Client: The target is the helicase ATP-binding domain of Activating signal cointegrator 1 complex subunit 3-like, from Dictyostelium discoideum: NCMYQSNDNAFISAPTNSGKTVCAEIALIRCFKQNPKAKVVYLAPMQDLASVRLKDWSNKFGVKSPFGLVVSDLTGDAVTDNKILDRSNIIVTNCEKWDILSRKWKQRKALQSINLLIVDELHLIGGEYGPTMEIVVSRMRYISTQTGNALRVIALSSSIANARDLVLWIGATPQTCY

The starting design is a 66-residue minibinder: SEEEEEKENKEFLLQVMKILYKEFAETNPGNKKLIEKFKKVIDKFKKSDPDEYEEIMYEMYLILLQ

Predicted starting complex, target first:
Amino acid sequence: NCMYQSNDNAFISAPTNSGKTVCAEIALIRCFKQNPKAKVVYLAPMQDLASVRLKDWSNKFGVKSPFGLVVSDLTGDAVTDNKILDRSNIIVTNCEKWDILSRKWKQRKALQSINLLIVDELHLIGGEYGPTMEIVVSRMRYISTQTGNALRVIALSSSIANARDLVLWIGATPQTCY
Amino acid sequence: SEEEEEKENKEFLLQVMKILYKEFAETNPGNKKLIEKFKKVIDKFKKSDPDEYEEIMYEMYLILLQ
């Protein structure tokens, strides 16, 4: 299992889900160390996975933890979700909710200020959830290029046969395992 | 097998911790107490079982927060 990484973006394929999660958590911690007002978005393909992550990261990083960060999910209602986006440090949600919210990014400064995007279960990109995952990742990278906002994209995946194309698509470079 | 995957996961996490330790020590050379604490967390992880990994990793996270 190899880790693909650039200075800005990374594709992480680890032996277990816990190893991938640790890498994402380290990236998150570094992000807030460098910028305490950062906004981090974690996307799962389905709500059940998002809910599990939300509970875990609320415990580890939430307002009652030493980190003291606002960790939230989206509701699917645009008015509420814009308020959630403005006040949150970490958004843990599914790709469909993020797709809907991020479509009007030109009118939403918070959507132009995302510092870290974590996309989980990228190996599912060939299935039912793939088109939405592709759209939201591509949109966020496009927003970054148009606004000049530095965005780091980290993809977490099980082993997949054609990882090189996915690595290039997220803007990472292939690297060998140490 | 599950046992073999867990051994690979432990080795992967240990490599990550060692890389972070080196980087932390290089960027914070004057903080010898925290560097030593980080080394102790790595030593603790080497001796640990899988049900302890999350707690030990969180100890590392708190060091990185400093």

How does it sit?

Consultant: All structures and outcomes here are computed, not measured. In the binder's first helix, Asn9 hydrogen-bonds to target Thr16 and Ser18, Phe12 lies against target Gly19 and Cys23, Leu20 meets target Ile26, and Glu23 pairs with target Arg30. In its third helix, Glu54 and Tyr58 contact target Lys60, while Tyr61 hydrogen-bonds to target Glu25.

Client: In the first round, would Glu23→Gly disrupt binding?

Consultant: No, predicted binding looks undisturbed. The salt bridge to target Arg30 goes, along with some packing by binder Glu8 and Met60, so these seem dispensable here. The starting design remains the current lead.

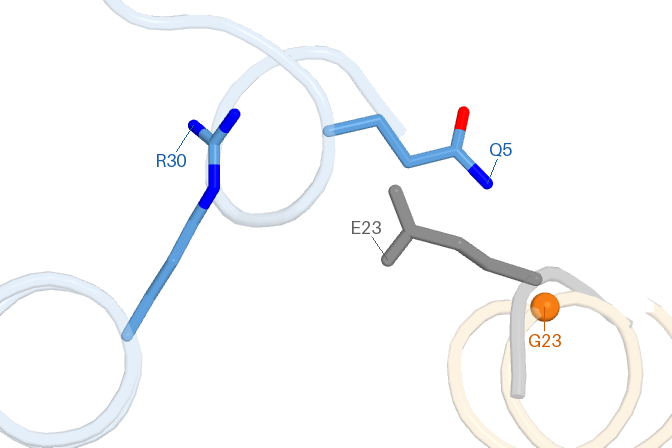
Glu23→Gly near target Gln5 and Arg30, with the old side chain gray, the new one orange and target residues blue. Here and below, any dashes link polar atoms that lie close in one sampled model; the description keeps to bonds found in a majority of the models.

Client: Which way does binding move with Glu54→Pro + Tyr61→Leu?

Consultant: Sharply downward, in the prediction. Binder Glu54 normally pairs with target Lys60, and Tyr61 with target Glu25, but the variant has no reliable placement. Proline could distort the helix and leucine lacks tyrosine's hydroxyl; this round cannot separate the two.

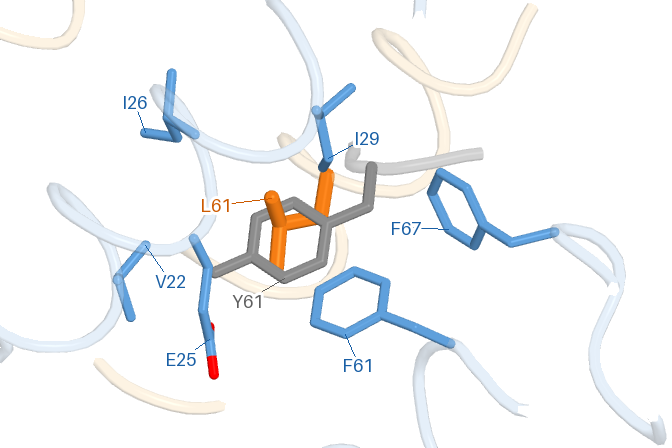
Tyr61→Leu with target Glu25, Ile29, Phe61 and Phe67.

Client: What does Glu5→Gln do to affinity?

Consultant: It leaves predicted affinity alone and is not kept. Either side chain only grazes target Pro15 and Thr16, so the charge probably matters little.

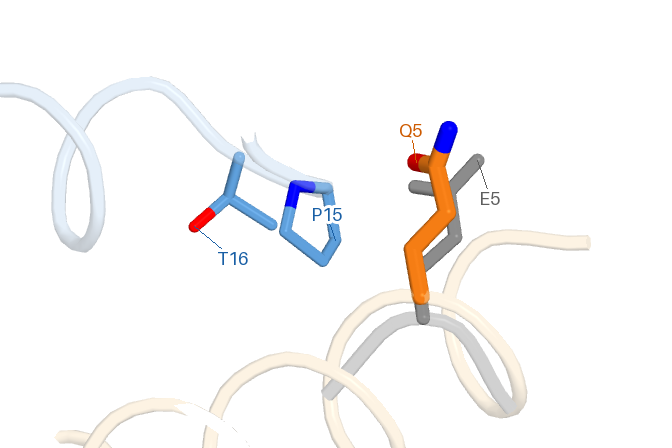
Glu5→Gln beside target Pro15 and Thr16.

Client: Does Tyr61→Leu alone make a better binder?

Consultant: No, a far worse one is predicted, with no dependable pose. Leucine cannot hydrogen-bond to target Glu25 and probably fits less well than the ring against target Ile29, Phe61 and Phe67. This mutation suffices for a large loss, even without the proline.

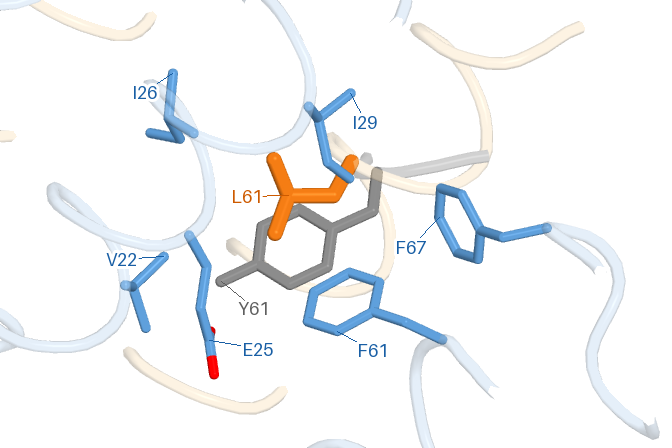
Tyr61→Leu among target Glu25, Ile29, Phe61 and Phe67.

Client: Will Phe12→Tyr + Glu23→Asn let the binder engage more strongly?

Consultant: No, about as strongly, as modelled, so the lead stands. Binder Tyr12 keeps the ring's contacts with target Ala14, Pro15, Gly19 and Cys23, suggesting room for a hydroxyl. Binder Asn23 gives up the bridge to target Arg30 and rests against target Gln5.

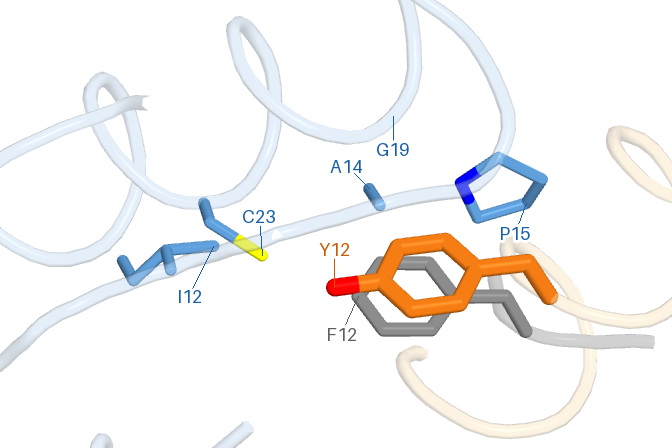
Phe12→Tyr with target Ala14, Pro15, Gly19 and Cys23.

Client: Would Leu20→Tyr + Tyr61→Val disrupt binding?

Consultant: Yes, predicted binding is badly disrupted, and the new contacts are too uncertain to read. Valine lacks the ring and hydroxyl of binder Tyr61, a likely cause given the leucine result. The effect of replacing binder Leu20 against target Ile26 is unresolved.

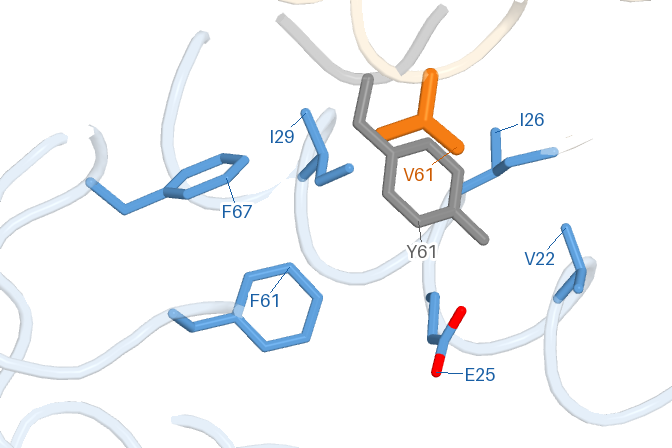
Tyr61→Val with target Glu25, Ile29, Phe61 and Phe67.

Client: For Ile19→Arg, what is the direction of any change?

Consultant: Upward: predicted binding improves, and this becomes the current lead. Neither residue at this first-helix position touches the target consistently, and binder Glu8 loses its contact with target Pro15, so the contacts do not explain the gain.

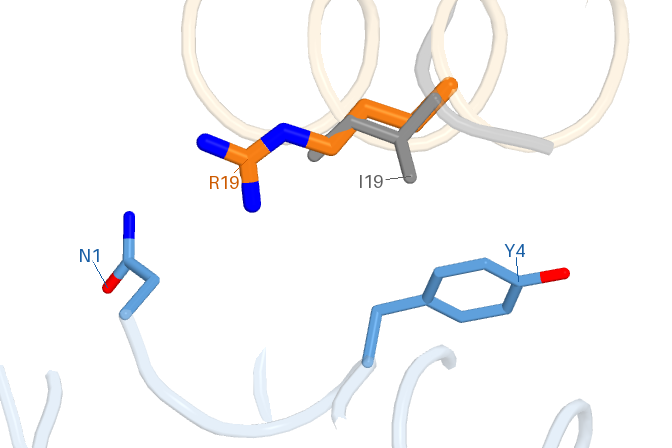
Ile19→Arg with target Asn1 and Tyr4.

Client: What does Leu20→Met + Leu62→Gln do to affinity?

Consultant: It reduces predicted affinity, so both are dropped. Binder Met20 still meets target Ile26, but binder position 62 shifts from target Pro66 to Phe67, which binder Tyr61 stops touching. A polar glutamine may suit that greasy patch poorly, though either mutation could be responsible.

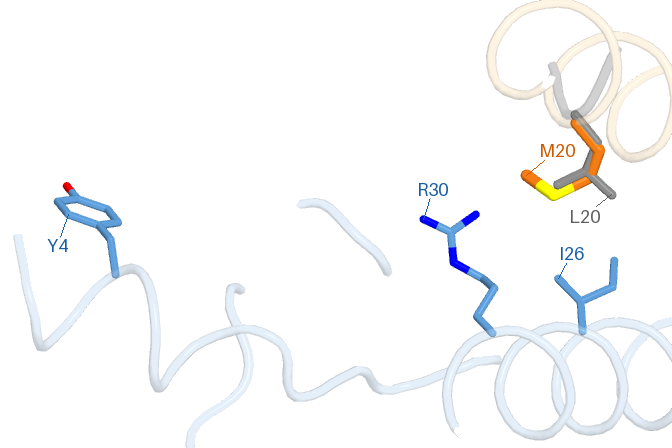
Leu20→Met with target Tyr4, Ile26 and Arg30.

Client: Does Leu20→Glu make this a better binder?

Consultant: Yes, by prediction it does, and it joins Arg19 in the current lead. Glutamate keeps the contact with target Ile26 and adds a salt bridge to target Arg30. Its carbon stem and charged tip plausibly suit a spot where hydrophobic surface borders positive charge.

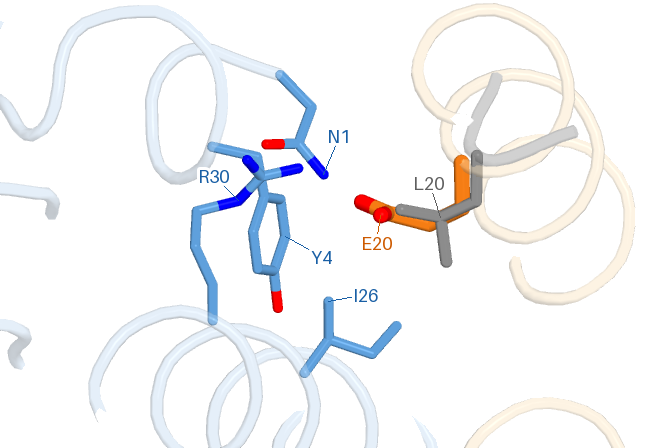
Leu20→Glu with target Asn1, Tyr4, Ile26 and Arg30.

Client: Will Glu8→Ala + Leu65→Ala let it engage more strongly?

Consultant: Yes, stronger binding is expected, and both enter the current lead. Binder position 8 gives up target Pro15, which it touches in the preceding lead. Binder position 65 keeps target Phe67 but loses Pro66 and a backbone hydrogen bond to Lys33. These losses do not account for the improvement, and neither alanine can be credited alone.

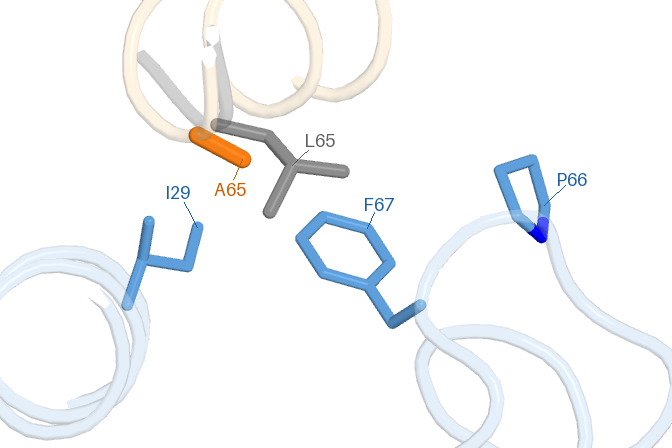
Leu65→Ala with target Ile29, Pro66 and Phe67.

Client: Would Phe24→Ile + Tyr58→His disrupt binding?

Consultant: Yes, predicted binding weakens. Binder Tyr58 hydrogen-bonds to the backbone of target Lys60 and lies against that residue and Phe67, whereas the shorter histidine only brushes them. That may explain the loss, though binder position 24, with no stable target contact either way, could contribute.

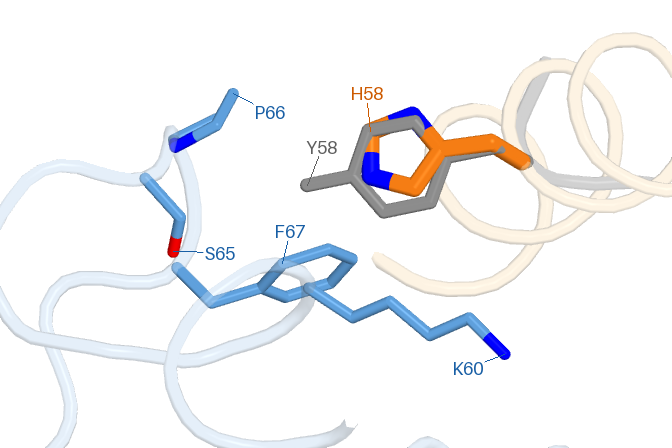
Tyr58→His with target Lys60, Ser65, Pro66 and Phe67.

Client: In which direction does Leu64→Arg take binding?

Consultant: Steeply downward, as computed. In the current lead, binder Leu64 rests on target Ile26 and makes a backbone hydrogen bond to target Lys33. Arginine loses both and brings positive charge near target Arg30 and Lys33. Repulsion and lost packing probably outweigh the new contacts made by binder Val16 and Arg19.

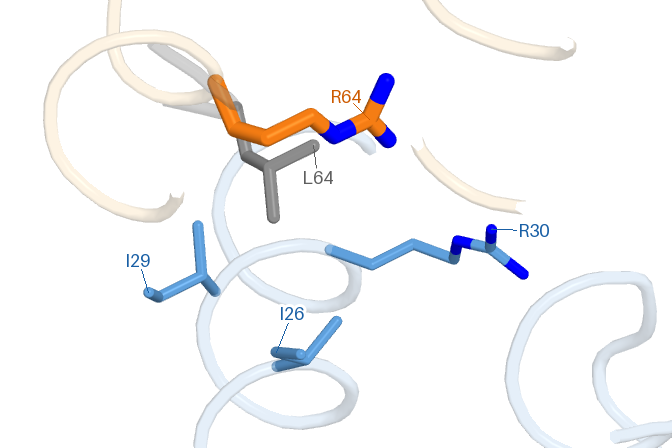
Leu64→Arg with target Ile26, Ile29 and Arg30.

Client: What happens to affinity with Glu20→Tyr + Tyr61→Arg?

Consultant: Predicted affinity falls greatly, leaving no trustworthy pose. The binder loses both the acid that pairs with target Arg30 and the ring against target Ile29 and Phe61. Arginine might in principle pair with target Glu25, but nothing suggests it compensates here.

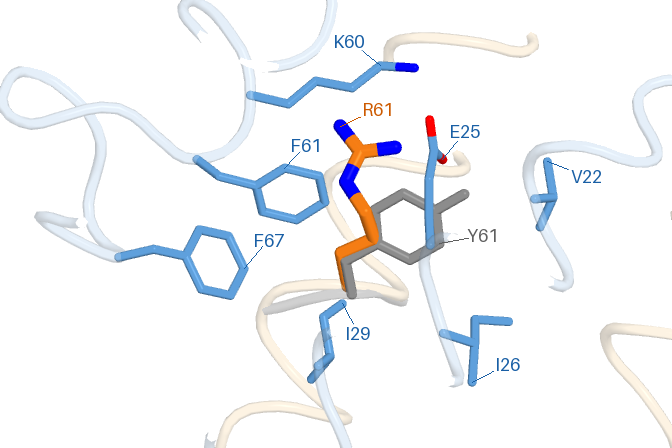
Tyr61→Arg with target Glu25, Ile29, Lys60 and Phe61.

Client: Does Glu5→Arg + Gln66→Met make a better binder?

Consultant: No, it is predicted to be much the same, so the lead stays. Binder Arg5 now leans on target Thr16, and binder Ala8 and Phe12 gain some packing, without evident benefit. The binder's terminal residue only skims target Lys33, before and after.

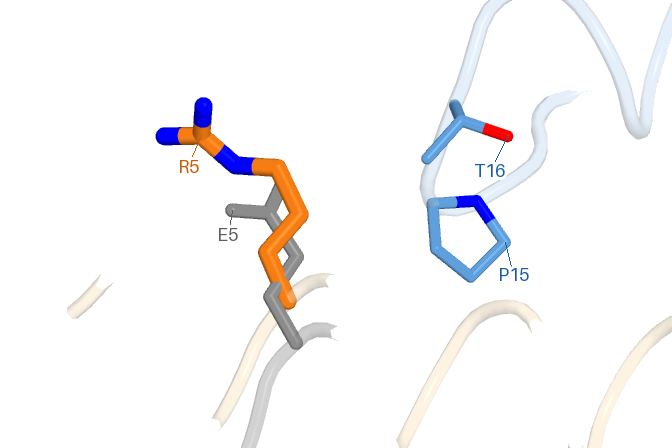
Glu5→Arg beside target Pro15 and Thr16.

Client: Will Phe24→Gly let the binder engage more strongly?

Consultant: No, far less strongly, in the prediction. Neither residue holds a target contact, and binder Phe12 losing touch with target Cys177 hardly explains so large a drop. The ring may support the binder's own fold, and flexible glycine may loosen the first helix.

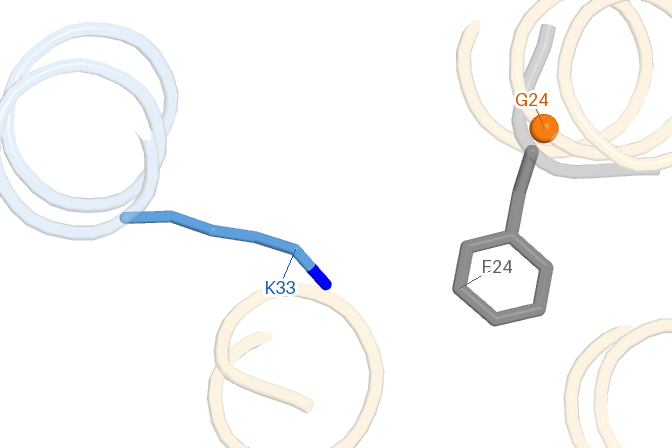
Phe24→Gly with target Lys33.

Client: Would Glu54→Gly disrupt binding?

Consultant: No, modelled binding looks undisturbed, and the lead is unchanged. Glycine removes a salt bridge to target Lys60 but also a negative charge close to target Asp56, so the effects may cancel.

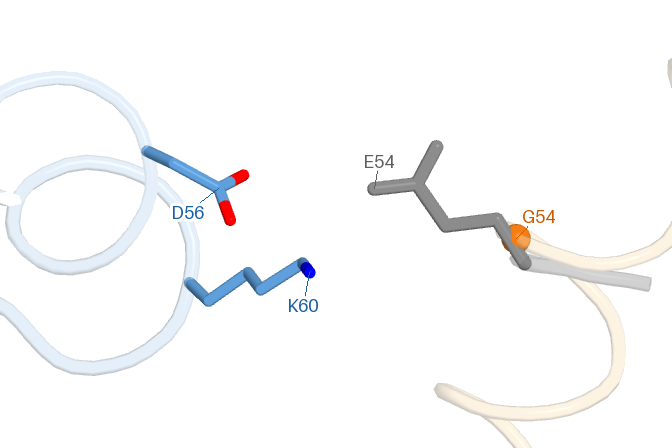
Glu54→Gly with target Asp56 and Lys60.

Client: Which design comes out best overall?

Consultant: The one carrying Glu8→Ala + Ile19→Arg + Leu20→Glu + Leu65→Ala. It is predicted to bind far better than the start, with a confidently modelled interface: SEEEEEKANKEFLLQVMKREYKEFAETNPGNKKLIEKFKKVIDKFKKSDPDEYEEIMYEMYLILAQ

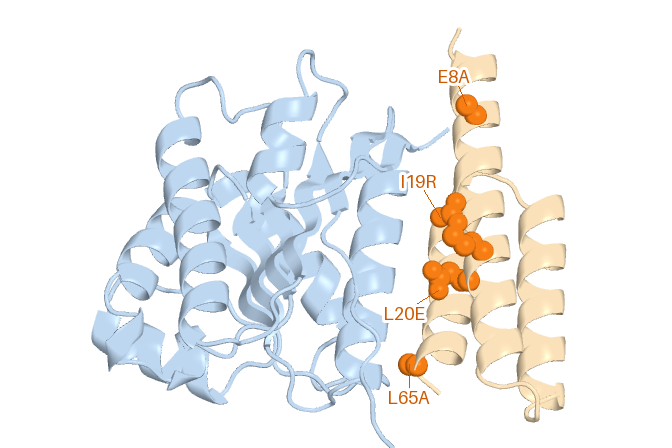
The final complex, with the target pale blue, the binder pale orange and side chains that differ from the start as orange spheres.

Client: So what does this target want from a binder?

Consultant: The predictions favor tyrosine at binder position 61, with its hydroxyl at target Glu25 and its ring against target Ile29 and Phe61. They favor hydrophobic leucine at binder position 64 against target Ile26, and glutamate at 20, reaching both Ile26 and Arg30 of the target. Binder Tyr58 looks worth keeping, though that evidence comes from a paired mutation, and position 12 appears to accept phenylalanine or tyrosine. Binder Phe24, Arg19 and the alanine pair at 8 and 65 are favored for reasons the contacts leave unclear.

The predictions argue against replacing binder Tyr61, putting glycine at 24, or placing positive charge at 64 beside target Arg30 and Lys33. Binder positions 5, 23 and 54 each tolerate some substitution, so a visible salt bridge does not always add to predicted affinity.